Student: The target is the negative regulator of genetic competence ClpC/MecB from Posidoniimonas corsicana, possibly just one domain: MVVLPFSEPARKTMRYASQEALRLKHEYIGTEHILLGLIREESGVTPDMLNKVGRDLGKVQAEVENWVLAGAEEVTKCRLPRTQRADKVLNYADKEAQSSGCDFVEAEHILLGLLREPHGVAHCVLVGLGLSVDNVRDEVATILRNRR

The starting minibinder is: SDEELAEEALKKFLKRYDENEDEFEKRGISKEMIEEVFKNPESLSKLSPIQRLYIEVNLESNSRSSRQVLKILEKKEQ

The predicted pose of the binder on its target:
């Protein structure tokens, strides 16, 4: 399970993920919602970082919505459970933070988690946009080293 | 019962199919394929990864009965 605390950008990512699930009328938080939350939270995963890895942020929402249909009825729950795949993403993010010697799970580690879980919507979207776990990991290490 | 749950989920998912037919068809997913998945969930493993993910994710968003069917399919994958 997740051991390290989340940084504020990582916490905001998860709050935005819940908002995106509610917007789509989904009663769960899946990998696609975490990806949308990550994109809305701009202080961790920035446009400059994305330019270096060739990612097209403008298409992320559209690509997610090509995979997922909105729900038919308003969601009545106020707290949404995460899917098993979403839980795995956060476990991978924790492992990335630990292996890099960080004290917090950062938003960038969540991005790596999304790439490492290979069966969900977020993975399909990110790979389809040309990202790989290795390219992103190298860039994350550079960013976090500079952030010191 | 499980049969009643599966029948309700199928009915609701076929309605979703009818409302979004173009999206299913461009991924090569037919009503017959959906009916077969509900009749024999093991047939889901015979679909392409794209077809399987599209069906699974849109079962999850569709209805409570569809989510319960999806949980059965997910346990089989493990």
């Amino acid at each position: 399970m997740v051991v390290l605390p989340f940084s504020e950008p990582a916490r905001k990512t998860m709050r935005y993920a819940s908002q995106e699930a509610l917007r789509l009328k989904h009663e769960y938080i899946g990998t696609e919602h975490i990806l949308l939350g990550l994109i809305r939270e701009e202080s961790g995963v920035t446009p400059d970082m994305l330019n270096k890895v060739g990612r097209d942020l403008g298409k992320v929402q559209a690509e997610v919505e090509n995979w997922v249909l909105a729900g038919a009825e308003e969601v009545t729950k106020c707290r949404l459970p995460r899917t098993q795949r979403a839980d795995k993403v956060l476990n991978y993010a924790d492992k990335e933070a630990q292996s890099s010697g960080c004290d917090f799970v950062e938003a960038e580690h969540i991005l790596l988690g999304l790439l490492r879980e290979p069966h969900g919507v977020a993975h399909c979207v990110l790979v389809g946009l040309g990202l790989s776990v290795d390219n992103v990991r190298d860039e994350v290490a550079t960013i976090l080293r500079n952030r010191r | 019962s499980d049969e009643e749950l599966a029948e309700e989920a199928l009915k609701k998912f076929l309605k979703r199919y009818d409302e979004n037919e173009d999206e299913f068809e461009k991924r090569g997913i037919s009503k017959e394929m959906i009916e077969e998945v509900f009749k024999n969930p093991e047939s889901l493993s015979k679909l392409s990864p794209i077809q399987r993910l599209y069906i699974e994710v849109n079962l999850e968003s569709n209805s409570r009965s569809s989510r319960q069917v999806l949980k059965i399919l997910e346990k089989k994958e493990q």

Where do they meet?

Tutor: The binder's fifth helix lies against target W67, V68, L69 and V121, with target H26, E27, Y28 and R85 around the edge. All structures and binding effects here are computed estimates, untested by experiment.

Student: What does R16D/E56P do to the binder?

Tutor: It is predicted to be severely damaging, with no reliable bound arrangement. Binder R16 originally touches target L69 and hydrogen-bonds to the A70 backbone, while binder E56 forms a salt bridge with target R85. Aspartate cannot donate that hydrogen bond, and proline removes the charge and may distort the helix.

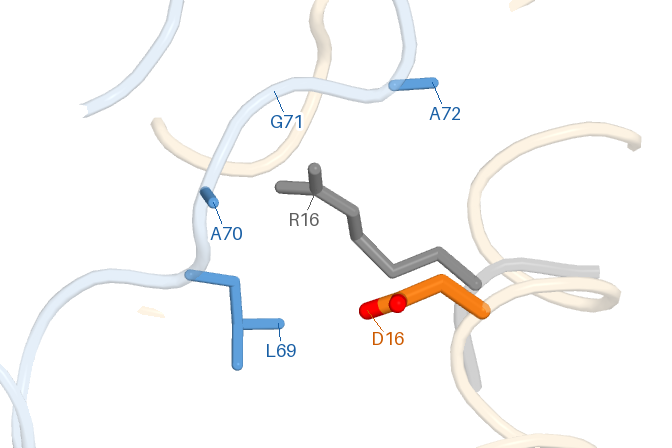
R16D overlaid on the earlier pose near target L69 and A70, with the old side chain gray, the new orange and target residues blue. Throughout, dashed lines are the polar contacts of just the one model drawn; the description keeps to bonds found in a majority of the models.

Student: And E23F/E60K?

Tutor: This candidate ranks higher and becomes the parent sequence. In the second helix, E23 only grazes target N66, whereas F23 rests against N66, W67 and L69, plausibly covering a hydrophobic patch. K60 keeps the contact with target Y28, though it brings positive charge near R85. Neither substitution can be credited alone.

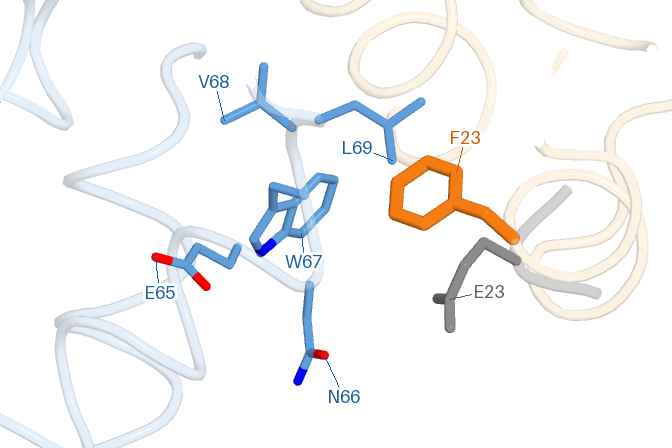
E23F beside target N66, W67 and L69.

Student: What about S61K/E77Y?

Tutor: It ranks far lower. Binder S61 fits against target H26 and Y28, but lysine keeps only Y28, perhaps because it is too long. Binder position 77, previously without steady contact, merely brushes target R85 as tyrosine.

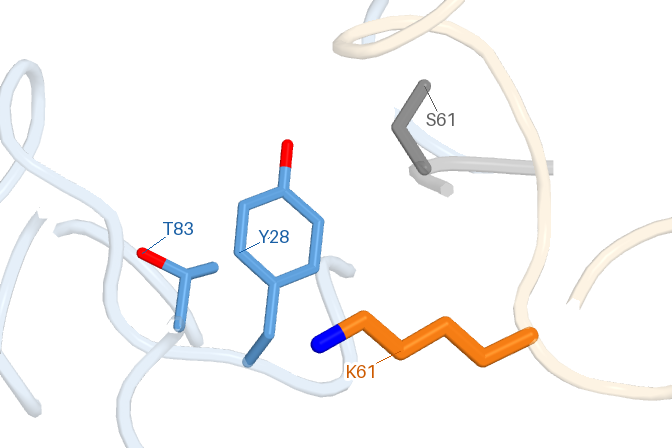
S61K near target Y28 and T83, with the old binder overlaid on the new pose.

Student: How does N62F fare?

Tutor: It is predicted to strengthen binding and joins the parent sequence. N62, ending the fifth helix, has no lasting contact. F62 lies against target A72, and their backbones hydrogen-bond. Binder R64 also gains a salt bridge and backbone hydrogen bond with target E73, suggesting that the ring helps settle this target loop.

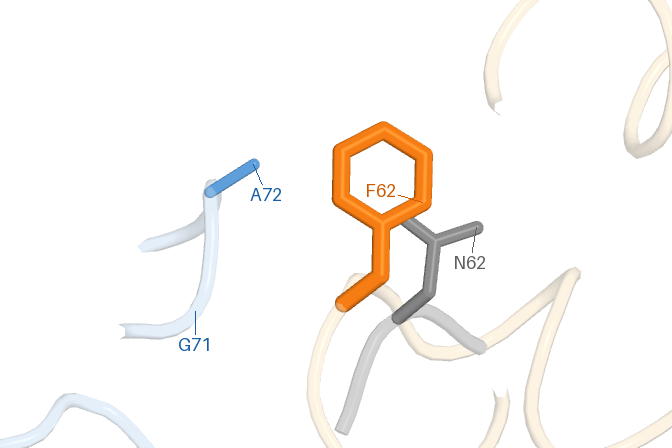
N62F beside target G71 and A72.

Student: What happens with R16E/E56I?

Tutor: The prediction is much weaker binding. E16 loses arginine's hold on target L69 and A70, and I56 cannot pair with target R85. Binder F62 also leaves target A72. New hydrogen bonds from binder S61 apparently do not compensate.

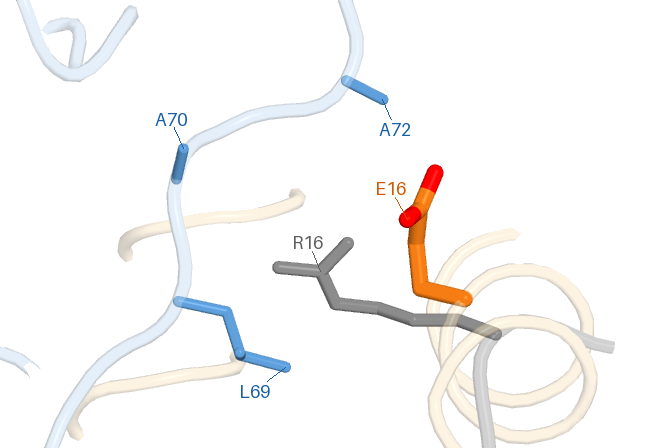
R16E near target L69, A70 and A72.

Student: And F23E/K60E?

Tutor: This reversal ranks lower. E23 retains target N66 but loses V68 and L69, and binder R27 stops hydrogen-bonding to N66. E60 still touches target Y28. Losing the ring's nonpolar cover is a plausible cause, although position 60 may contribute.

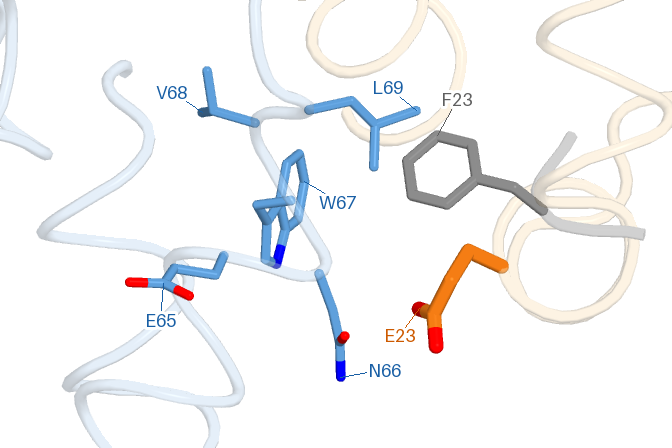
F23E beside target N66, V68 and L69.

Student: What about R16I/E56S?

Tutor: It is predicted to be highly damaging, and the binder finds no dependable placement. Isoleucine cannot offer arginine's hydrogen bond to target A70, nor serine a salt bridge to target R85. Because both positions change together, their costs cannot be separated.

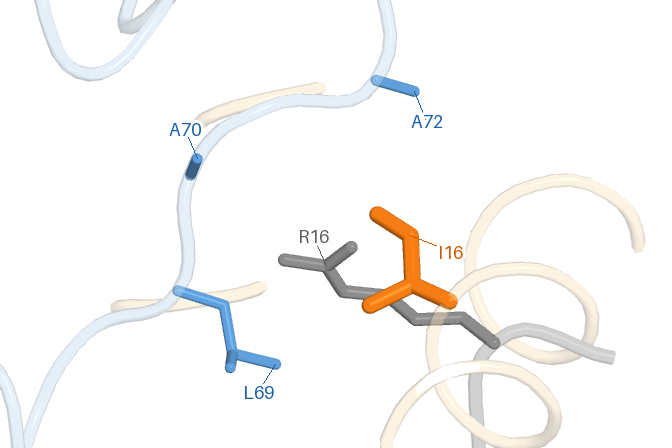
R16I near target L69, A70 and A72.

Student: How about K60E/R67G?

Tutor: The candidate ranks lower, even though it removes positive charges near target R85 and K77. E60 keeps target Y28, G67 makes no stable contact, and binder F62 shifts from target A72 to L69. Glycine may loosen the sixth helix, or lysine may simply suit position 60 better.

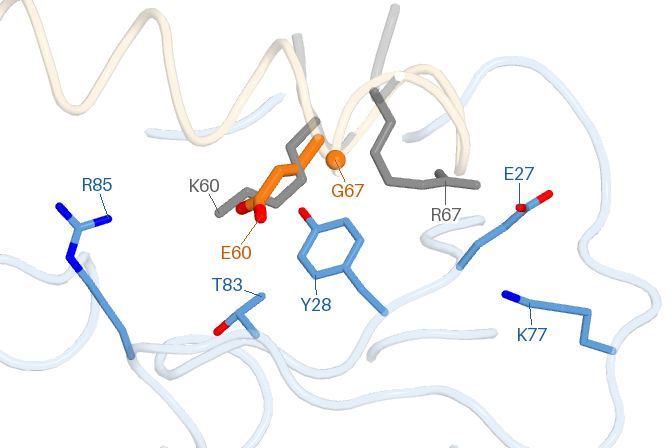
K60E/R67G with target E27, Y28, K77 and R85.

Student: What does I29V/Y54F do?

Tutor: It is predicted to be advantageous, so both substitutions enter the parent sequence. Loop position 29 has no steady target contact either way, and both rings at 54 sit against target W67. Binder R27 trades its hydrogen bonds to target N66 for contact with W67. Dropping the hydroxyl may suit this nonpolar spot, but the contacts leave the gain largely unexplained.

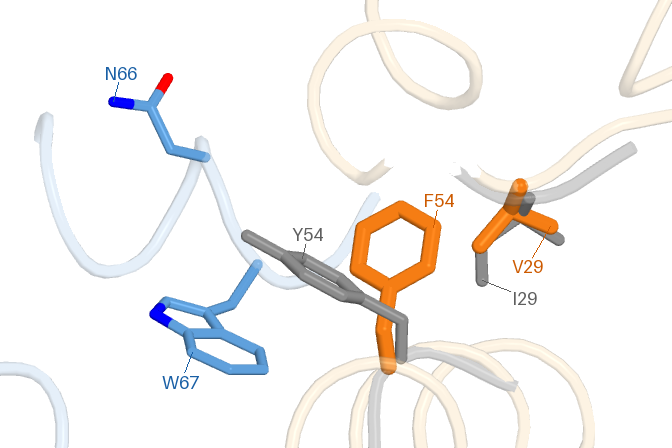
I29V/Y54F with target N66 and W67.

Student: And V57N?

Tutor: Binding is predicted to weaken. Binder V57 nestles against target V68 and V121, which asparagine only skims, and binder E56 loses its salt bridge to target R85. A polar amide is probably a poor match for two valines.

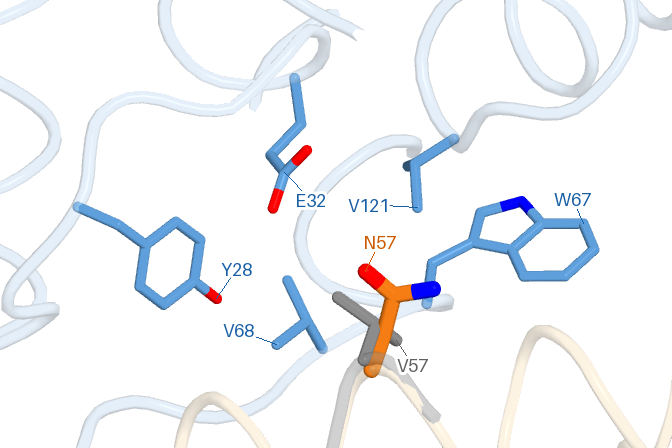
V57N near target Y28, V68 and V121.

Student: What about R64K?

Tutor: It is predicted to be tolerated, ranking about level, and the parent sequence keeps arginine. R64, in the sixth helix, forms salt bridges with target E27 and E73 and hydrogen bonds to T76 and the E74 backbone. Lysine retains only the backbone hydrogen bond to E73. That network may matter less than it appears, provided the charge remains.

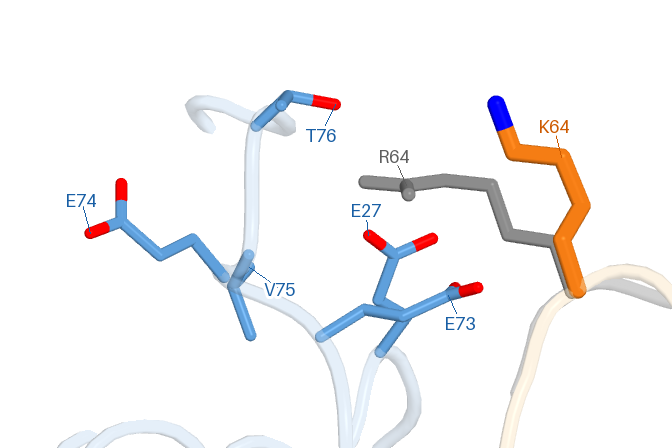
R64K near target E27, E73, E74 and T76.

Student: How does R16A/F62L fare?

Tutor: It ranks much lower. A16 loses the hydrogen bond to target A70 and scarcely reaches L69. L62 contacts target L69 instead of A72, and binder R64 loses its backbone-mediated bonds to target E73 and E74. Weakened attachment along this loop is the likely reason.

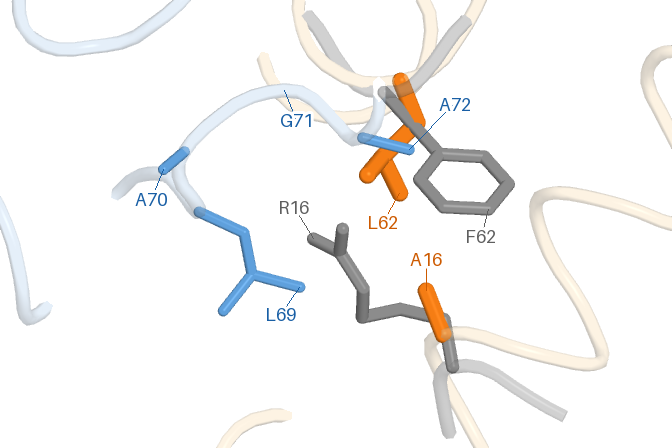
R16A/F62L beside target L69, A70 and A72.

Student: And L53K/V57N?

Tutor: The pair is predicted to weaken binding sharply. Binder L53 fits against target W67, G120 and V121, but lysine gives these up for C124. N57 again makes only glancing contacts. The drop exceeds that of V57N alone, suggesting that position 53 also needs a nonpolar side chain.

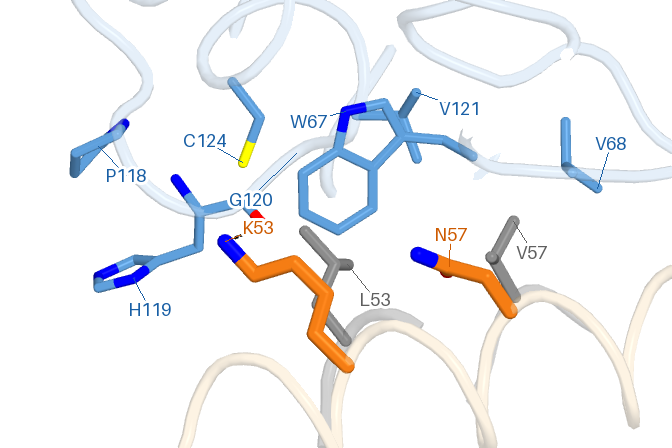
L53K/V57N near target W67, V68, V121 and C124.

Student: What about F54D?

Tutor: It is predicted to be damaging. Aspartate hardly reaches target W67, and binder N58 loses its contact with target V68 and hydrogen bond to the L69 backbone. A short, charged group seems unable to replace a ring against tryptophan.

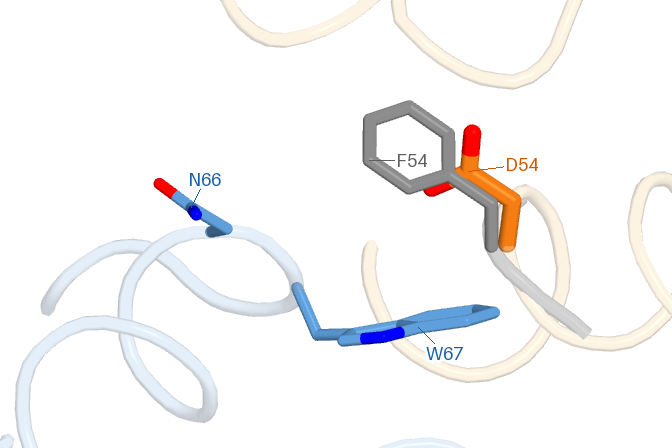
F54D beside target N66 and W67.

Student: What happens with F54Y/R64F?

Tutor: This candidate ranks far lower. Y54 still meets target W67, but binder R27 no longer does. F64 has no steady contact, abandoning target E27 and E73. Since lysine is tolerated there, positive charge may matter, though the tyrosine could share the blame.

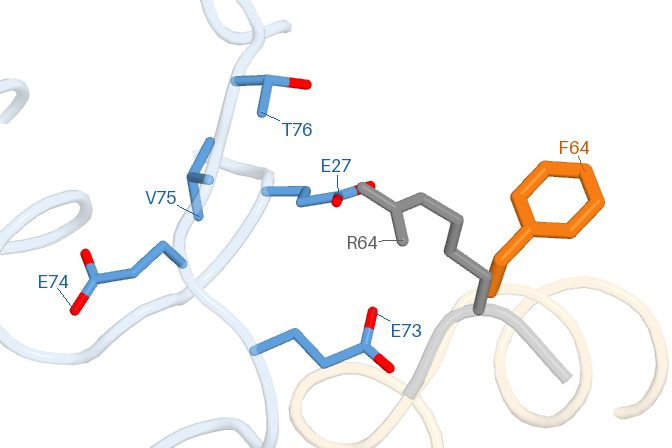
R64F near target E27, E73, E74 and T76.

Student: And F54Y/K60E?

Tutor: Predicted binding weakens greatly. Y54 and E60 keep their partners, target W67 and Y28, so their own contacts do not explain the size of the drop. Elsewhere, binder R27 leaves target W67, and binder R64 loses its bonds to target E73.

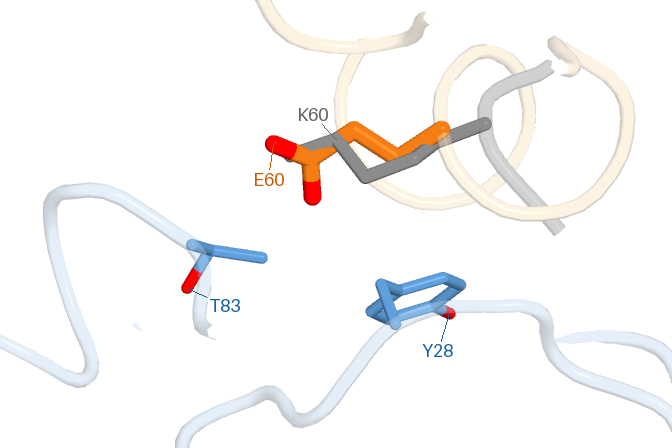
K60E near target Y28 and T83.

Student: Which design comes out on top?

Tutor: The one carrying E23F/I29V/Y54F/E60K/N62F, which ranks far above the start and has a confidently predicted interface: SDEELAEEALKKFLKRYDENEDFFEKRGVSKEMIEEVFKNPESLSKLSPIQRLFIEVNLKSFSRSSRQVLKILEKKEQ

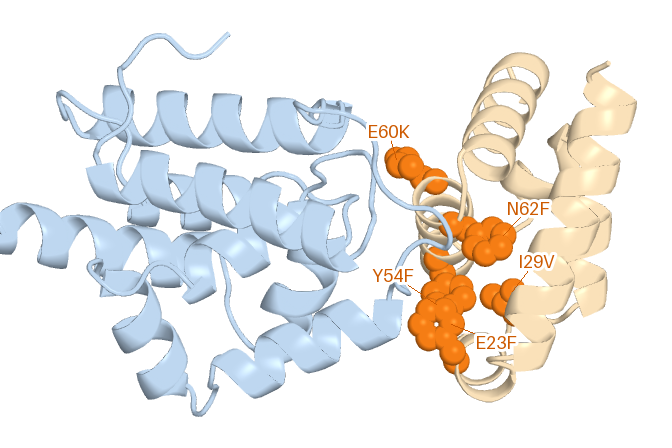
The final complex, with the target pale blue, the binder pale orange and side chains differing from the start as orange spheres.

Student: So what does this target want from a binder?

Tutor: The predictions favor nonpolar cover over target W67, V68, L69 and V121, supplied by binder F23, L53, F54 and V57, with F62 against target A72. Around this core, they favor keeping binder R16 for the target A70 backbone, E56 for target R85, a small S61 beside target H26 and Y28, and arginine or lysine at 64 near target E27 and E73. Binder K60 also appears preferable to glutamate, despite nearby target R85. The evidence for 16, 23, 56, 60 and 61 comes only from paired substitutions, so it is less certain. The predictions argue against polar or charged side chains at 53 and 57, aspartate at 54, and replacing R16 and E56 together.